# Editing a minibinder against a short-chain dehydrogenase/reductase

The target is the short-chain dehydrogenase/reductase SDR from *Saccharopolyspora erythraea*.

Target sequence: MEHVTEKHFDTTFGANVRGMLFTVQKALPLLNDGASVILTGSTAAGSGGEAFGVYAASKAAVRSFSRTWANELKHRKIRVDTLVPGPIATPGTAGLAPNPDEAAKLWDFFASRVPLGRMGRPDEAAAAALFLAGDQSSFVTGTELFVDGGLNQISPPAAELGRRTRGEALGHREPRTAPVG

Starting binder: MSIPVALIMSYSSRDPDSLLSRYDREAREAFSKAVAKKLKEAGLLDFAIVDASNEKEADEVFAKY

Structure prediction before any mutation:
């Protein structure tokens, strides 16, 4: 938090909080009774090098909005849910790097942080949006649906857990019959 | 006019020239296109995918409806 600027705060809250509030407000007259409102967070959940606290606070506001508005709009049978996609791989993502080696580093960075070990595909996140949009989710409202390969909800990749577990082994080599190589 | 689905997008925009901000825009566009495709394939033809950061931008998006 020591390096958070007012510009960074205003940009983050402007996009994720102010923009979302007024967008939903302006959409209300156009919505059917029985409509589905899907709020989204950033597709870059781990926006590295930026203050996570500001981003996380803005997502907490979005989560709060979905619950409050689901309650306020229930008389219109309108459902309100939040979809949180994780890192998404696209052809354009590879083109942002100056060469293939730098593209591979970017993908390795996201893969190392995502418990499922990869970036998601656009169609994987879109399938979740379709579920929230349609009648298969008719009993779902006021919730968050994370489509992030476990990034926000579960422990770091197994390599870190494996180091901790092996570190507590008795520290002495045991005879092994198995591995030859 | 009546819309059965509204997908409201938002971003954590930081430095618009940064690599991460350009990545966010690319990912958002791909996600938005994938959603539109799936909704059309499912027969949900009347929907809005909205990306606005303030009241003026929101008004502009909905002016076309």
């Amino acid at each position: 938090m020591e390096h958070v600027t007012e510009k960074h705060f205003d940009t983050t809250f402007g996009a994720n909080v102010r923009g979302m509030l007024f967008t939903v407000q302006k959409a209300l007259p156009l919505l059917n009774d029985g409509a589905s409102v899907i709020l989204t967070g950033s597709t870059a959940a781990g926006s590295g090098g930026e203050a996570f606290g500001v981003y996380a606070a803005s997502k907490a506001a979005v989560r709060s909005f979905s619950r409050t508005w689901a309650n306020e709009l229930k008389h219109r049978k309108i459902r309100v849910d939040t979809l949180v996609p994780g890192p998404i791989a696209t052809p354009g993502t590879a083109g942002l790097a100056p060469n293939p080696d730098e593209a591979a580093k970017l993908w390795d960075f996201f893969a190392s942080r995502v418990p499922l070990g990869r970036m998601g595909r656009p169609d994987e996140a879109a399938a979740a949006a379709l579920f929230l949009a349609g009648d298969q989710s008719s009993f779902v409202t006021g919730t968050e649906l994370f489509v992030d390969g476990g990034l926000n909800q579960i422990s770091p990749p197994a390599a870190e857990l494996g180091r901790r577990t092996r570190g507590e082994a008795l520290g002495h080599r045991e005879p092994r019959t198995a591995p030859v190589g | 006019m009546s819309i059965p689905v509204a997908l409201i997008m938002s971003y954590s925009s930081r430095d618009p020239d940064s690599l991460l901000s350009r990545y966010d825009r690319e990912a958002r566009e791909a996600f938005s296109k994938a959603v539109a495709k799936k909704l059309k394939e499912a027969g949900l033809l009347d929907f809005a995918i909205v990306d606005a950061s303030n009241e003026k931008e929101a008004d502009e998006v909905f002016a076309k409806y």

All structures here are computed, as is every judgement of whether an edit strengthens, weakens or preserves binding.

## The first strand and first helix

The first candidate carries I3L/A6Y and is predicted to match the baseline, the best design so far, in binding the target. Binder Y6 keeps alanine's backbone hydrogen bonds to target S36 and I38 and adds packing against A27 and L31. Binder L3 retains a backbone bond to target L30 but loses the one to N32, along with its packing on L30 and L31. Gain and loss may cancel, and the starting design remains the baseline.

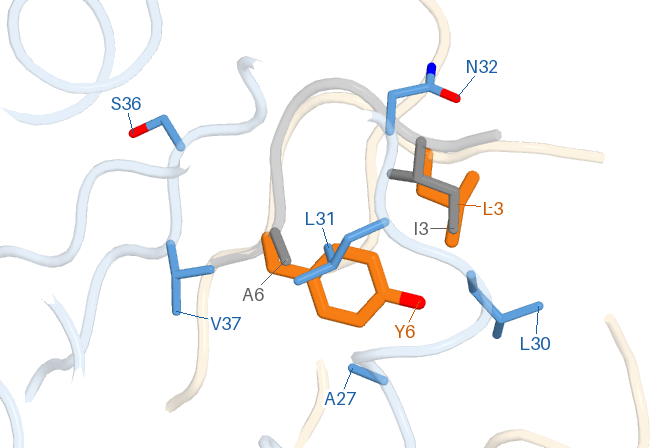
I3L/A6Y beside target L30, L31, N32 and S36, with old side chains gray, new ones orange and target residues blue. Here and below, any dashes link polar atoms that lie close in one sampled model; the description keeps to bonds found in a majority of the models.

Under A6T/A30R, the modelled interaction is disfavoured. Binder T6 reaches target L31 but loses the backbone bond to I38. In the helix, binder R30 keeps target T90 while trading P122 for P91. Either weaker strand pairing or a long, charged side chain at a close helix contact could be responsible.

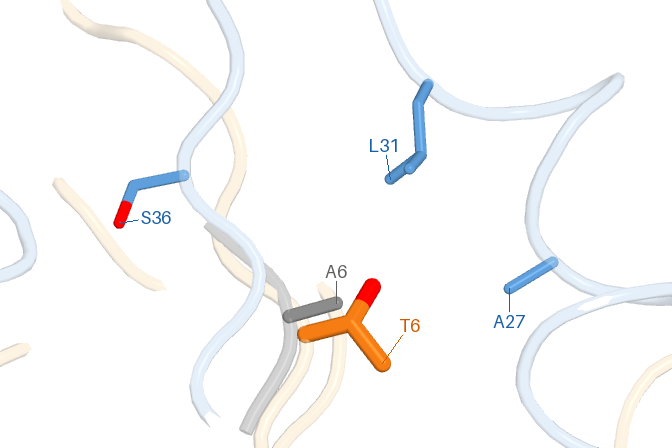
A6T with target A27, L31 and S36.

The predicted effect of L7Y/R28L is negative. Binder Y7 preserves the packing on target I38 and T40 and adds a hydrogen bond to T40, while position 28 loses only a glancing contact with T43. Elsewhere, binder A30 loses target P122. These changes offer no clear cause, but an added hydrogen bond evidently does not guarantee a better design.

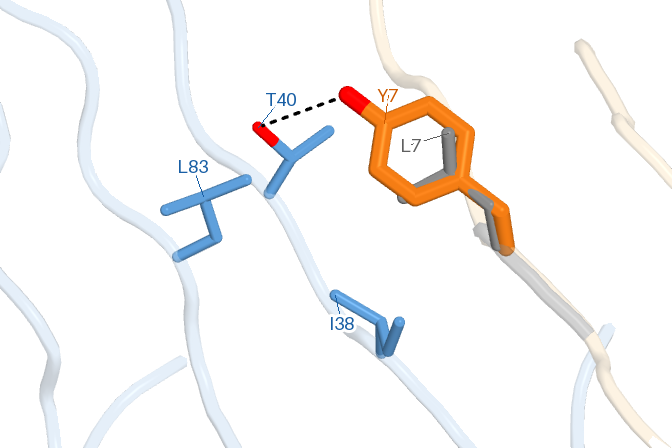
L7Y with target I38, T40 and L83.

A binder carrying I8E/R22L is expected to bind about as well as the baseline. Binder I8 lies against target M20, T23, V24 and L39. Glutamate keeps only the first two, but the backbone bonds to I38 and T40 survive, and another to T40 appears. Binder L22 rests on target L96 as arginine did. The intact strand pairing may explain why a charge is tolerated beside this largely nonpolar patch.

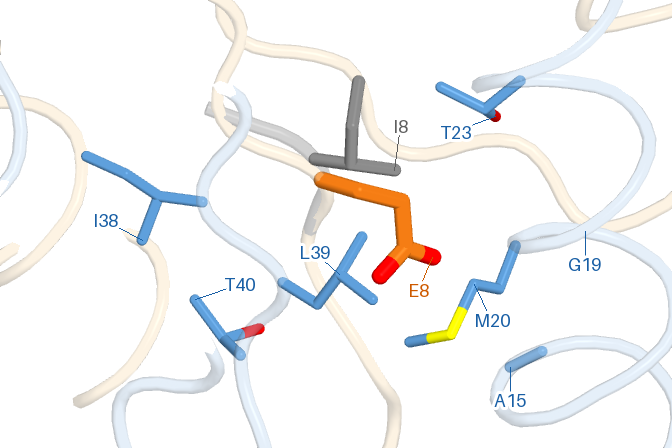
I8E with target M20, T23, I38, L39 and T40.

Under A30I/A34G, the predicted interaction is strongly disfavoured. Both binder alanines originally touch target P122, and neither replacement does, although I30 keeps T90. Binder F31 also loses target L83. A branched side chain may hold the helix away from the surface, while glycine removes a packing methyl group and tends to destabilize helices. The two effects cannot be separated here.

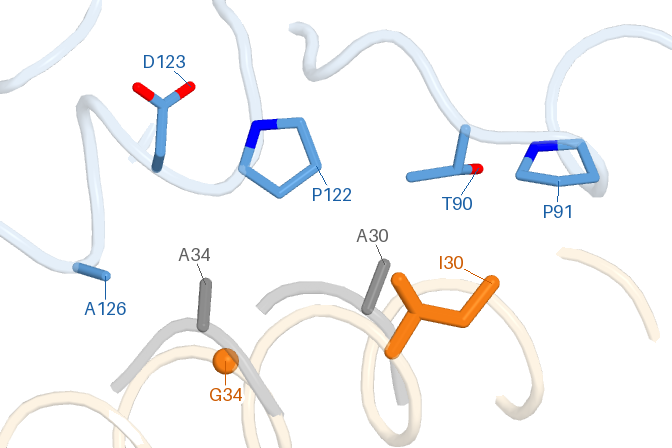
A30I/A34G with target T90, P122 and A126.

## The strand, its following loop and the helix end

The computed effect of I8V/R14H is negative. Binder V8 only grazes target T40, without isoleucine's four packing partners or its backbone bonds to I38 and T40. Position 14 is marginal before and after, with histidine just brushing target H8. Such a loss is more than one missing methyl group would suggest, so the strand may have shifted in this model. Which edit prompts that is unresolved.

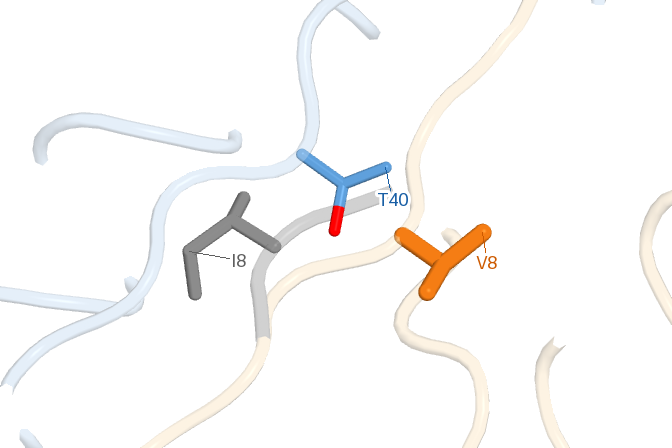
I8V near target T40, with the old binder overlaid on the new pose.

With R14Q/K38S, the binder is predicted to equal the baseline. Binder Q14 remains at the fringe, near target T11. Binder S38 gives up lysine's packing on target D123, A126, A127 and L130, staying only lightly in touch with A126 and L130. Those lysine contacts appear dispensable.

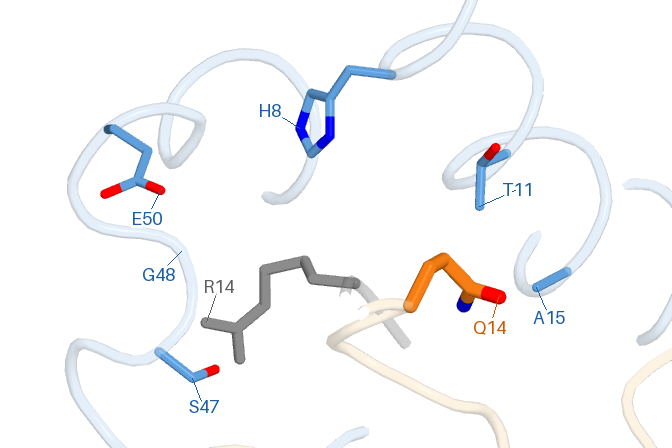
R14Q with target H8, T11 and S47.

Under R14Q/L39M, modelled binding is essentially unaffected. Binder Q14 again contributes little contact. Binder M39 keeps leucine's partner, target L130, and extends to A133, while binder K38 loses L130. Nonpolar packing seems to be redistributed without a net benefit.

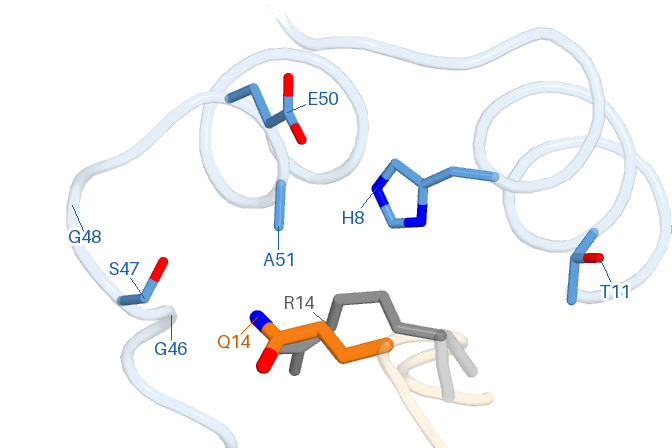
R14Q with target H8, T11, S47 and G48.

The predicted effect of L7M/I8K is neutral. Binder M7 leaves leucine's packing site on target I38 and T40 and takes over the whole role of I8, lying against M20, T23, V24 and L39 and making the backbone bonds to I38 and T40. Binder K8 is left skimming target M20 and T40. The strand apparently slides by one residue, keeping a hydrophobic side chain in the patch. The starting design is still the baseline.

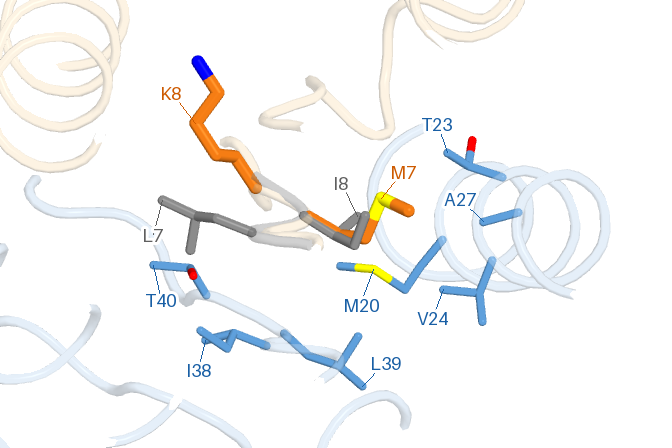
L7M/I8K with target M20, T23, V24 and L39, the old binder overlaid on the new pose.

## Flanking the strand and along the helix

The candidate carrying A6L/A27K is predicted to outperform the baseline. Binder L6 keeps both backbone bonds and adds packing on target L31 and V37, nonpolar partners well suited to leucine. Binder A27 hardly reached the target, whereas K27 lies along I88 and hydrogen-bonds to the backbone of G86, a good use of lysine's hydrocarbon stem and amino tip. Either edit or both may supply the gain, and this candidate becomes the baseline.

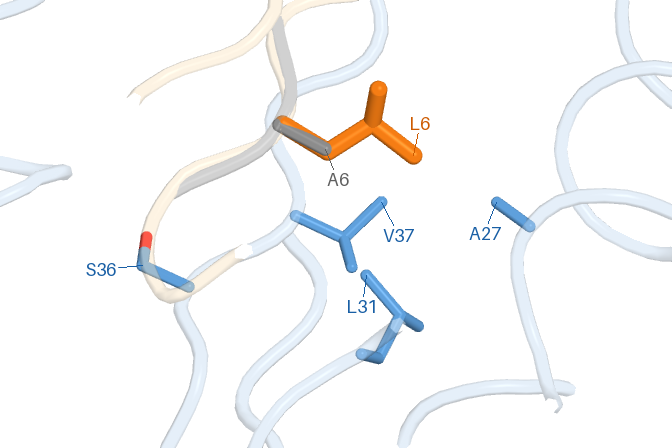
A6L with target A27, L31, S36 and V37.

Under S13E/R22Y, the expected interaction is about the same. Binder E13, like serine, scarcely meets target T11, and Y22 takes arginine's place on L96. Binder Y23 loses target T93 and F110, while small contacts appear elsewhere. Arginine, leucine and tyrosine at position 22 all reach L96, suggesting that several sizeable side chains can serve.

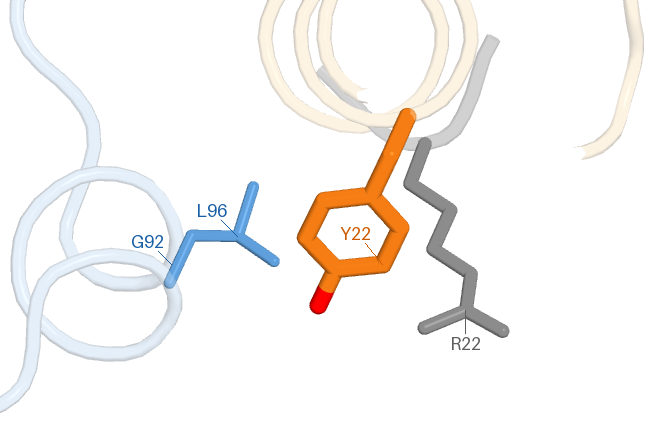
R22Y with target G92 and L96.

The effect of P4D/K38L on predicted binding is positive. Binder D4 retains the backbone bond to target S36 and adds a hydrogen bond to N32, which proline's side chain cannot make. Binder L38 touches only target A126, where lysine also reached D123, A127 and L130. The new polar bond may help, as may a helix-favouring leucine against alanine, but neither is tested alone. Both edits join A6L/A27K in the baseline.

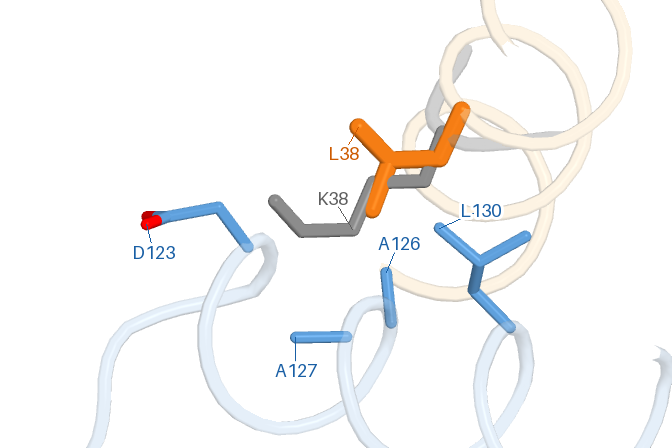
K38L with target D123, A126, A127 and L130.

## Hydrophobic contacts across the strand and helices

A binder with I8V/V35A added is predicted to match this baseline. Binder V8 loses target T23 and V24 but holds M20, L39 and its backbone bonds. Binder A35 only brushes target A126 and A129, against which valine packed. With the strand still paired, valine is tolerated at position 8, so it cannot by itself be assumed to explain the I8V/R14H result.

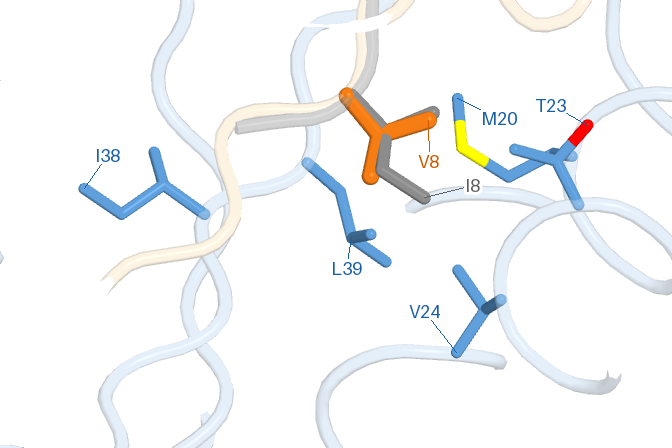
I8V with target M20, T23, V24 and L39.

Under I8V/F62L, computed binding is largely unaffected. Binder V8 again stays paired, this time losing only target V24. In the second helix, binder L62 keeps all of phenylalanine's partners, target T23, K26, A27 and L30. This surface seems to accept nonpolar bulk without requiring an aromatic ring.

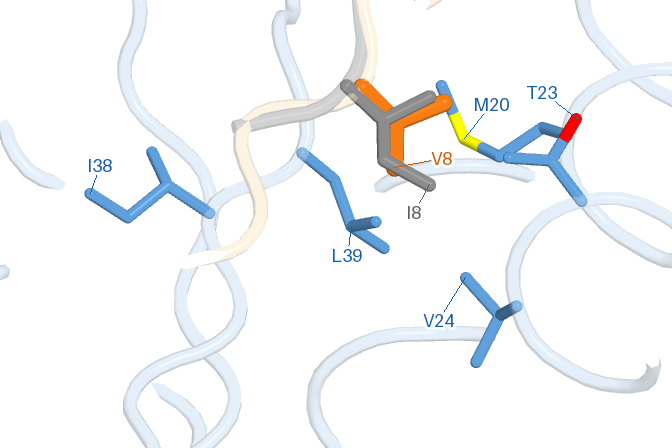
I8V with target M20, T23, I38 and L39.

The predicted effect of L7I/R14M is neutral. Binder I7 packs against target I38 just as leucine does, and M14 replaces arginine against H8. With the partners unchanged, neither branching at position 7 nor charge at position 14 appears to matter much.

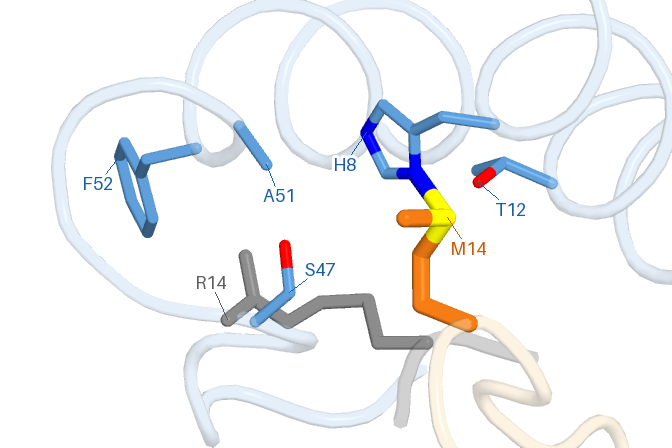
R14M with target H8, T12, S47 and F52.

With V5M/M9A, the binder is expected to perform on a par with the baseline. Binder M5 adds target I38 to valine's contact with A133, while A9 gives up most of methionine's packing on T40. The changes may offset each other, and the baseline stands.

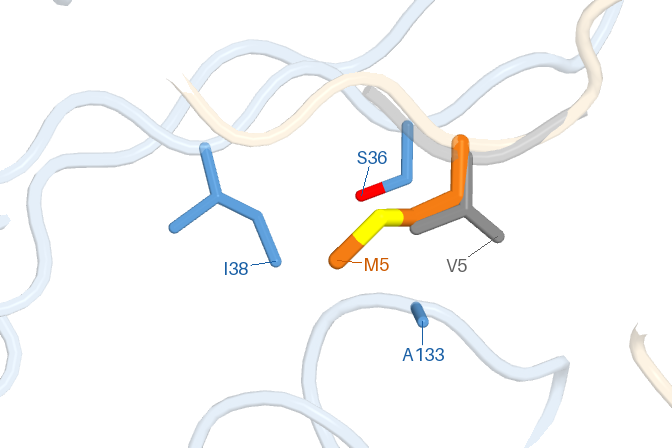
V5M with target S36, I38 and A133.

## What the target asks of a binder

The best design carries P4D/A6L/A27K/K38L. It is predicted to bind better than the starting design, and its interface is modelled with confidence.

Final binder: MSIDVLLIMSYSSRDPDSLLSRYDREKREAFSKAVAKLLKEAGLLDFAIVDASNEKEADEVFAKY

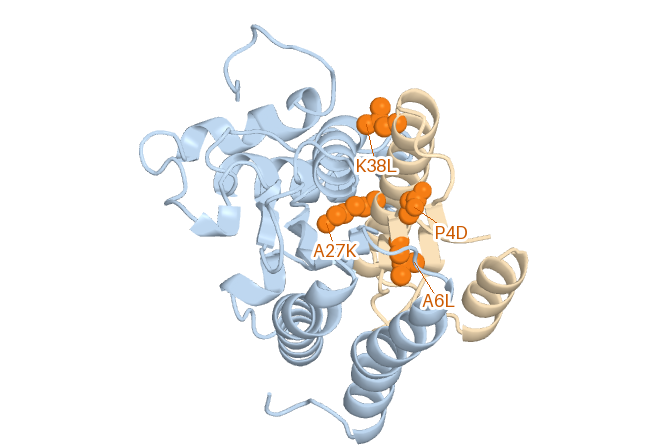
The final complex, with the target pale blue, the binder pale orange and side chains that differ from the start as orange spheres.

The predictions favor a binder strand paired with target S36, I38 and T40 through the backbone of positions 4, 6 and 8. Leucine at binder position 6 suits target L31 and V37, and aspartate at 4 reaches N32, though each succeeds only alongside a second edit. Isoleucine at 8 covers target M20, T23, V24 and L39, with substitutes tolerated where the strand stays paired. Position 7 accepts aliphatic side chains, whereas the tyrosine candidate fares worse.

On the first helix, the models favor keeping alanines at binder positions 30 and 34 against target P122, lysine at 27 beside G86 and I88, and leucine at 38 on A126. Binder Y23, near target I88, L96 and M119, and F31, on L83, A125 and A126, provide broad aromatic contacts but are never varied. Also untested are the salt bridges from binder E55 and D59 to target K26, next to the patch where either phenylalanine or leucine serves at position 62.

The changes to avoid, as far as these paired edits show, are bulk at binder position 30, especially together with glycine at 34, and anything that unpairs the strand. Binder positions 13 and 22, and glutamine or methionine at 14, offer latitude but no predicted gain.